# Substitutions in a minibinder against a DUF4262 domain-containing protein

The target is a DUF4262 domain-containing protein from Actinomycetes.

Target sequence: MAAEAAGAFRRTAIERSDQRVAWERTDQAFFAAGACHILAWTCRELYPERSIEVVAVRPAAELQVFHAYALWNGWAFDHSGWNPEPQLLAVNADFEGHPLERVRITVDLAQFCAEHHHRRPDQYWRDPLPRAREYVGRYHPPWTQHPTGENDLRARVLP

Starting binder: MDRAFRFIFEFLRARAAGDEQARRFLELMEELAREAGVELTEEDRRELAAAFREASEGAARDPYPDRGMFEELLYAVRRFNRRLYDALRRRAR

Here is the predicted structure of the unmutated complex.
Amino acid sequence: MAAEAAGAFRRTAIERSDQRVAWERTDQAFFAAGACHILAWTCRELYPERSIEVVAVRPAAELQVFHAYALWNGWAFDHSGWNPEPQLLAVNADFEGHPLERVRITVDLAQFCAEHHHRRPDQYWRDPLPRAREYVGRYHPPWTQHPTGENDLRARVLP
Amino acid sequence: MDRAFRFIFEFLRARAAGDEQARRFLELMEELAREAGVELTEEDRRELAAAFREASEGAARDPYPDRGMFEELLYAVRRFNRRLYDALRRRAR
Repeated sequence: MAAEAAGAFRRTAIERSDQRVAWERTDQAFFAAGACHILAWTCRELYPERSIEVVAVRPAAELQVFHAYALWNGWAFDHSGWNPEPQLLAVNADFEGHPLERVRITVDLAQFCAEHHHRRPDQYWRDPLPRAREYVGRYHPPWTQHPTGENDLRARVLP
Repeated sequence: MDRAFRFIFEFLRARAAGDEQARRFLELMEELAREAGVELTEEDRRELAAAFREASEGAARDPYPDRGMFEELLYAVRRFNRRLYDALRRRAR
């Protein structure tokens, strides 16, 4: 699947004000807007031997990030699966119409949520962690490229 | 520019509500506009005030307000900040 901007999945007014409605969005929309950090941390936790980083982006000159993703060896994982990081950055910059700044995240999830006003796992309508684990599992990781390198280049959802 | 975003996130953190906070926010935006030589139109004022009230009402109903709850307000502020930056750059020539 090609990278898609997080802003393309922006919540509607009811989705912002009613957490059950927000929860009932499609998986992709849910992890694009409102739970991107849950997905990024879950990806890192599922592959602890891979030294995956969490990275976020914010518009230049702002303090608050608006999207977070997992990063391994130049491959970024978010609601669009595994894509080259430059591609993820380009589609988000184009959608936002403004230069973006990468921020490497070195704090734990709780501190990230407090600093960037994101929800902790216990603050959703239902526990998002099982949902995130299942979503990560839909995509073949880039490190499985040999002998299945073709799978690493095809960012697609398996049924 | 950072002042507007700081006000929004301090409001979120304090969970303060009401027409007084909306008025103080608009006064800040008017001050930023004057500094840049940009007119804050009546349409701008209505858009910013409406977005601020939506966010304030959402924060009052939700025990865990998050950044996305203020997302429309943040986009409105970003559009305005870009106009301020462009105006300041043109005047510096």

All structures and binding effects here are predicted rather than measured, and may be mistaken.

Round 1. The pair F9W and D66F counts as a loss for predicted binding. In the starting design, F9 of helix 1 rests against target Q64 and H117, while loop residue D66 forms salt bridges with target R11 and R119. The variant has no reliable pose. Either added bulk or lost charge could be responsible, and the starting design stays.

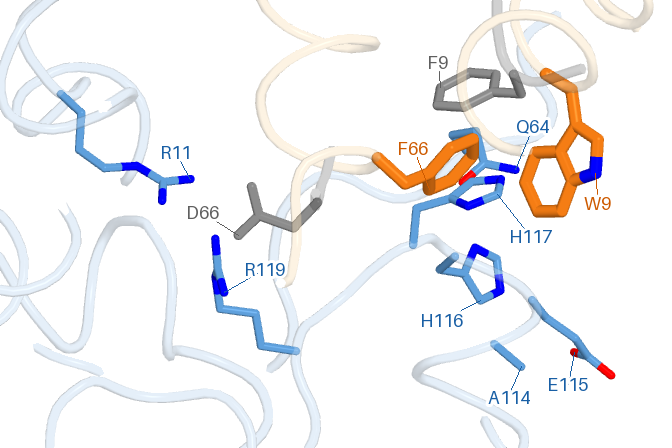
F9W and D66F laid onto the earlier pose near target R11, Q64, H117 and R119, with old side chains gray, new ones orange and target residues blue. Only one of the repeated predictions is pictured each time, with dashes for its possible hydrogen bonds; only those that persist from model to model count as bonds in the text.

Round 2. The computed effect of D2L, L12N and D66N is detrimental. In helix 1, D2 lies against target L63 and L12 against target H117. Asparagine makes position 12 polar and removes the charge at 66, but with no dependable placement for the variant, the cause is unresolved. All three are dropped.

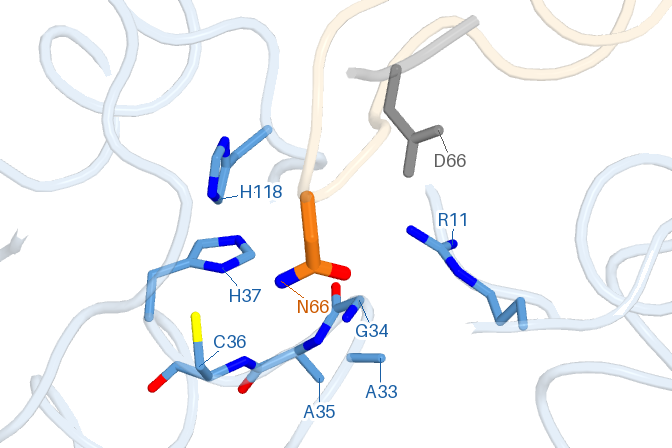
D66N laid onto the earlier pose near target R11, G34 and H118.

Round 3. Together, F9Q and R78N are expected to weaken binding. R78 of helix 4 meets target P59 and pairs with target E62. Asparagine is shorter and uncharged, and glutamine lacks the aromatic face of F9. Either loss may explain why the variant docks without confidence, and neither substitution is kept.

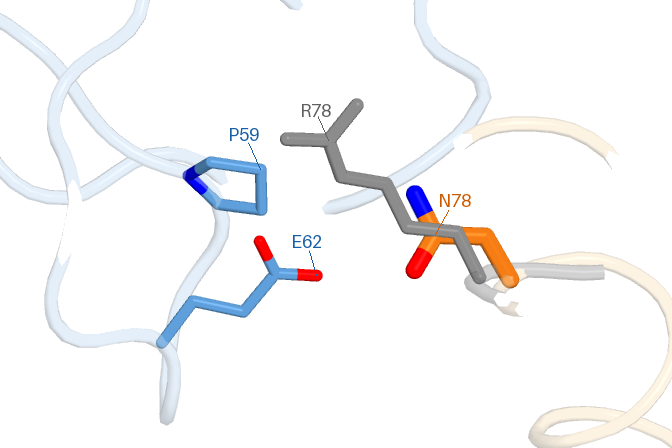
R78N with target P59 and E62.

Round 4. Consider R13I, Y64L and D66K, which hurt predicted binding. Binder R13 has no steady contact, whereas loop residue Y64 leans on target Q123 and makes a backbone hydrogen bond to target R119. Lysine at 66 would put positive charge beside target arginines, a plausible liability, though the uncertain pose cannot confirm it. The running best is unchanged.

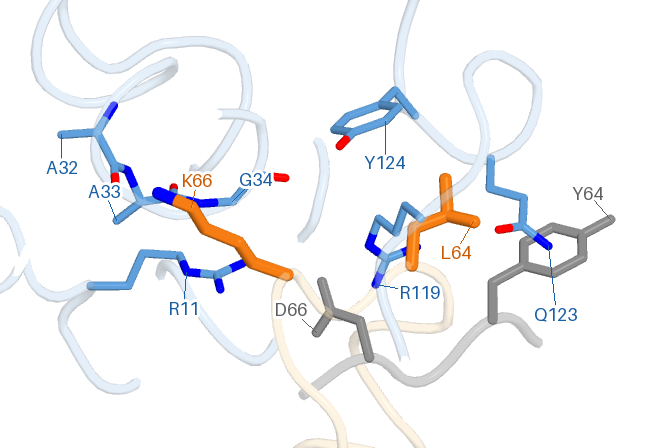
Y64L and D66K laid onto the earlier pose near target R11, R119 and Q123.

Round 5. The combination L12Y, E54K and Y64M is a predicted loss. E54 of helix 3 forms a salt bridge with target R16, which lysine could turn into repulsion. The other substitutions alter the packing against target H117 and Q123. No trustworthy pose emerges to separate these effects, so the starting design stands.

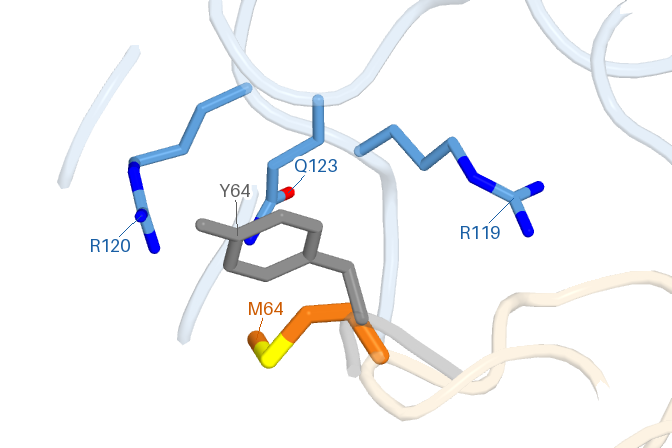
Y64M with target R119, R120 and Q123.

Round 6. The modelled effect of G58A is favorable. Glycine at this helix 3 position makes no lasting contact, but alanine's methyl group reaches target S17. Alanine also favors a helix more than glycine does, so both packing and stability may contribute. This becomes the running best.

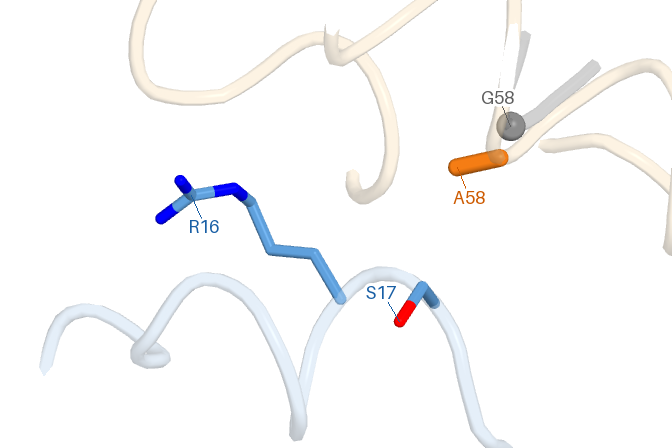
G58A with target R16 and S17.

Round 7. G68D is expected to strengthen binding. The glycine in helix 4 only grazes target R11 and R16, whereas aspartate sits against target G34 and hydrogen-bonds to its backbone. Binder E71 loses its salt bridge with target R11, but the new anchor apparently outweighs this. G68D is carried forward.

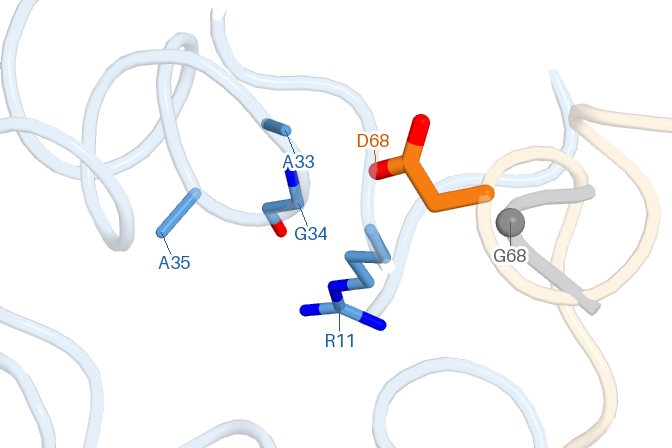
G68D with target R11, A33, G34 and A35.

Round 8. Take F5Y, which leaves predicted binding about the same. The helix 1 ring still packs against target E62, and its new hydroxyl allows a hydrogen bond to that residue. Binder R78 gains a salt bridge with target E96 but stops packing against E62, and binder R13 loses a hydrogen bond to target H117. These shifts may cancel, and the running best retains F5.

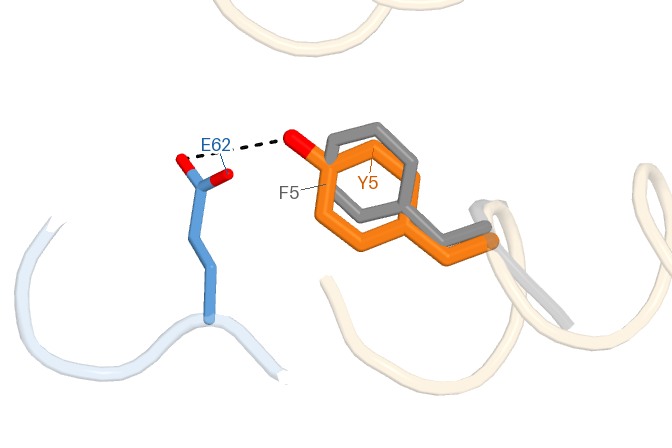
F5Y with target E62.

Round 9. M69Q rates as a loss for computed binding. M69 of helix 4 brushes target R16, Q19 and R119. Glutamine settles against R16 and hydrogen-bonds to its backbone, while binder D62 gains a hydrogen bond to target Q19. These contacts do not explain the decline, and the substitution is set aside.

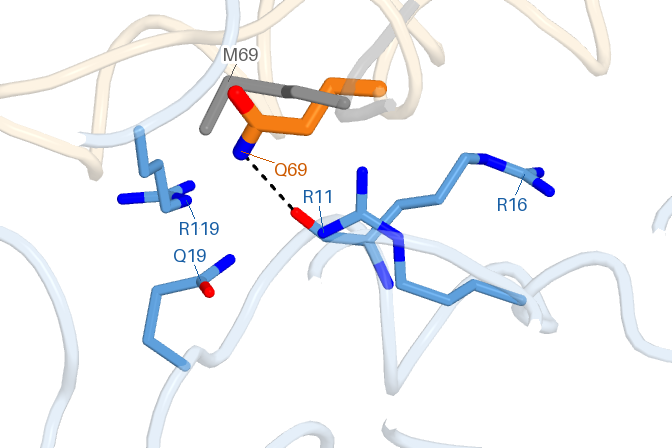
M69Q with target R11, R16, Q19 and R119.

Round 10. The predicted effect of D66T with M69T is favorable. T66 preserves the packing against target H118 and R119 but gives up the salt bridge to R119, which now hydrogen-bonds with binder T69. Binder D68 trades its hydrogen bond to target G34 for salt bridges with target R11 and R119, seemingly taking over the original role of D66. An acid at 66 is therefore dispensable in this setting. Both threonines are kept, with the credit undivided.

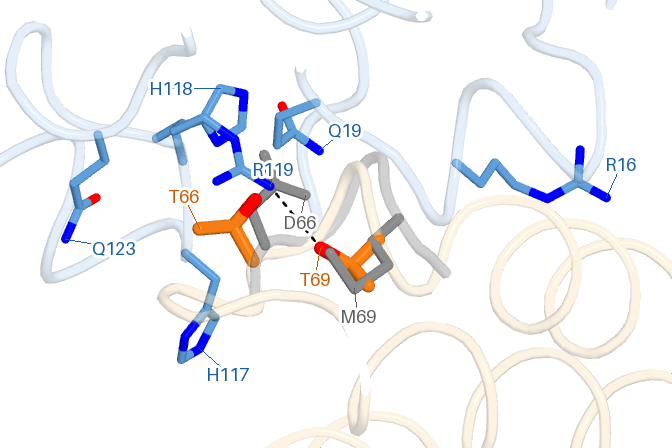
D66T and M69T with target R16, Q19, H118 and R119.

Round 11. R67E is expected to tighten binding. At the start of helix 4, either residue packs against target H117 and H118 and shares a backbone-to-backbone hydrogen bond with H117. Elsewhere, binder E71 gains packing with target R16, and binder N81 a hydrogen bond to target E62. The charge reversal probably suits this arginine-rich surface, even without a salt bridge of its own. E67 joins the running best.

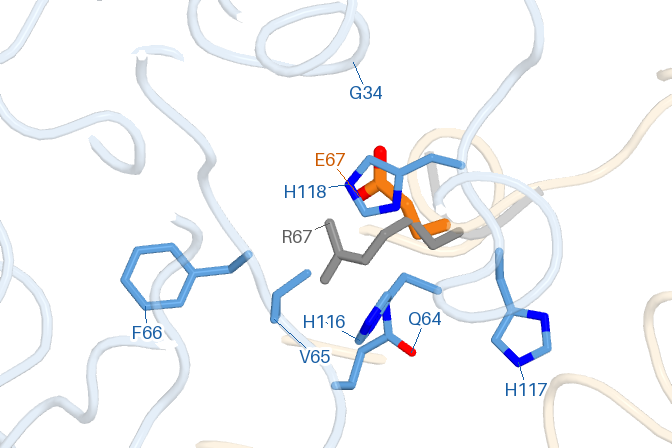
R67E with target F66, H116, H117 and H118.

Round 12. Consider R82H, which makes little difference to modelled binding. R82 of helix 4 engages target E96 through a salt bridge and a hydrogen bond to its backbone, and also lies against target H98. Histidine retains only the H98 packing, suggesting that those polar bonds add little. The running best keeps R82.

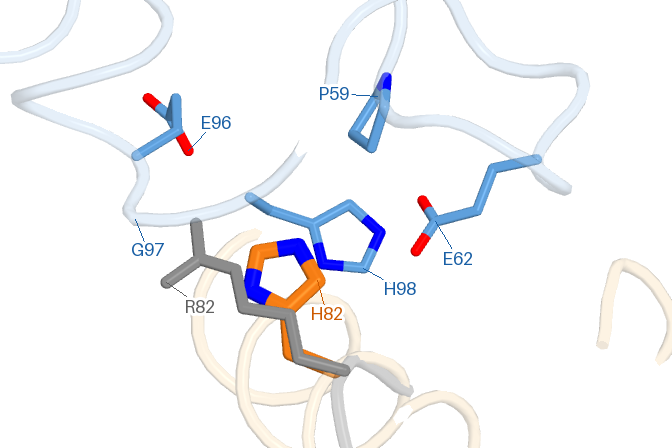
R82H with target E96, G97 and H98.

Round 13. The set F5Y, R6E and E71D counts as a win for predicted binding. Y5 adds a hydrogen bond to target E62, while binder position 6 remains without steady contact. In helix 4, the shorter D71 preserves packing against target R10 and R16 and a hydrogen bond to the target R11 backbone, and adds a salt bridge with R16. Binder Y75 exchanges a hydrogen bond to target E96 for packing against target F95, and binder R79 no longer crowds the like-charged target R10. F5Y alone was neutral earlier, which hints at the other substitutions without isolating either. All three go forward.

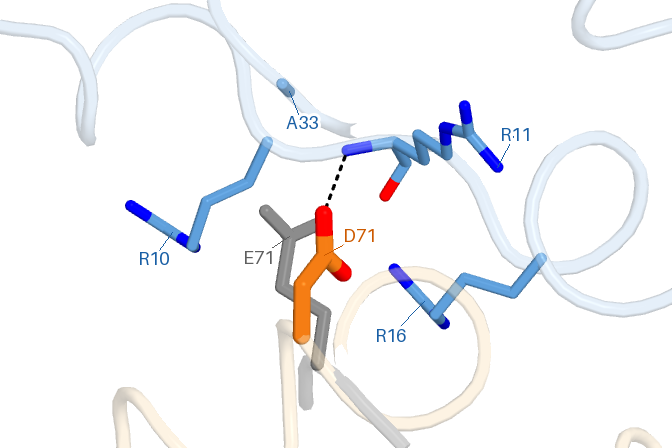
E71D with target R10, R11, R16 and A33.

Round 14. The computed effect of E54I, D71M and E72G is severely detrimental. Binder E54 and D71 form salt bridges with target R16, and E72 of helix 4 forms one with target R10. The variant lacks a credible pose, most likely because these acids vanish together, although glycine may also loosen the helix. It is discarded.

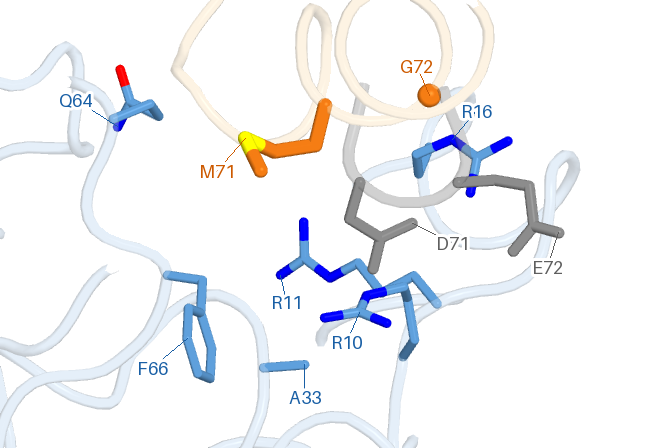
D71M and E72G with target R10, R11 and R16.

Round 15. R78Y is expected to weaken binding greatly. Arginine here packs against target P59 and F66 and pairs with target E96. Tyrosine keeps the P59 contact, reaches target L63 and hydrogen-bonds to target H98, but forfeits the salt bridge. Binder D2 also loses its hold on target L63, and binder Y5 its hydrogen bond to target E62, suggesting that the ring disturbs helix 1. R78 stays.

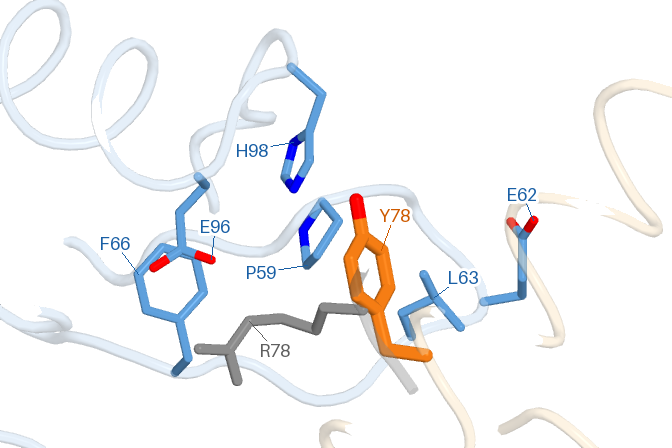
R78Y with target P59, L63, F66, E96 and H98.

The best design overall comes from round 13 and carries F5Y, R6E, G58A, D66T, R67E, G68D, M69T and E71D. Its interface is confidently modelled, and its predicted binding far exceeds that of the start.

Final binder: MDRAYEFIFEFLRARAAGDEQARRFLELMEELAREAGVELTEEDRRELAAAFREASEAAARDPYPTEDTFDELLYAVRRFNRRLYDALRRRAR

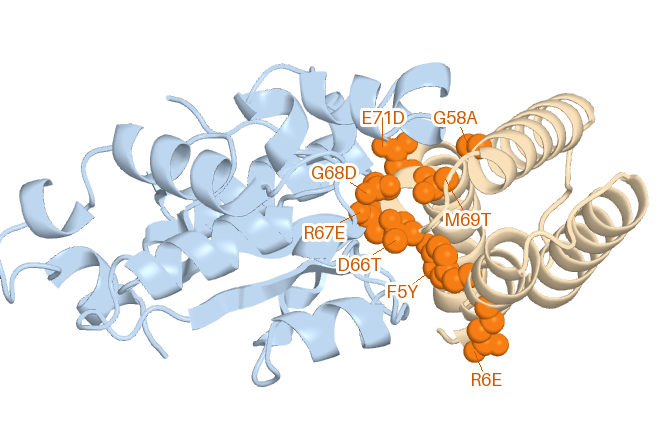
The final complex, with the target pale blue, the binder pale orange and side chains that differ from the start as orange spheres.

The predictions favor an acidic binder face against target R10, R11, R16 and R119, supplied by binder E54, D62, D68, D71 and E72, with E67 alongside. They also favor small side chains nearby: alanine at 58 against target S17 and, as a pair, threonines at 66 and 69 by target R119. Binder aromatics Y5, F9, Y64, Y75 and Y85 provide packing, although most are never tested singly. Position 78 appears to need a long, positive side chain that can lie along target P59 and reach an acid, whereas 82 tolerates histidine.

The predictions argue against tyrosine at 78, glutamine at 69 and stripping several acids at once. Lysine at 54 or 66 and replacements for F9, L12 or Y64 also warrant caution, though these fare poorly only as parts of combinations.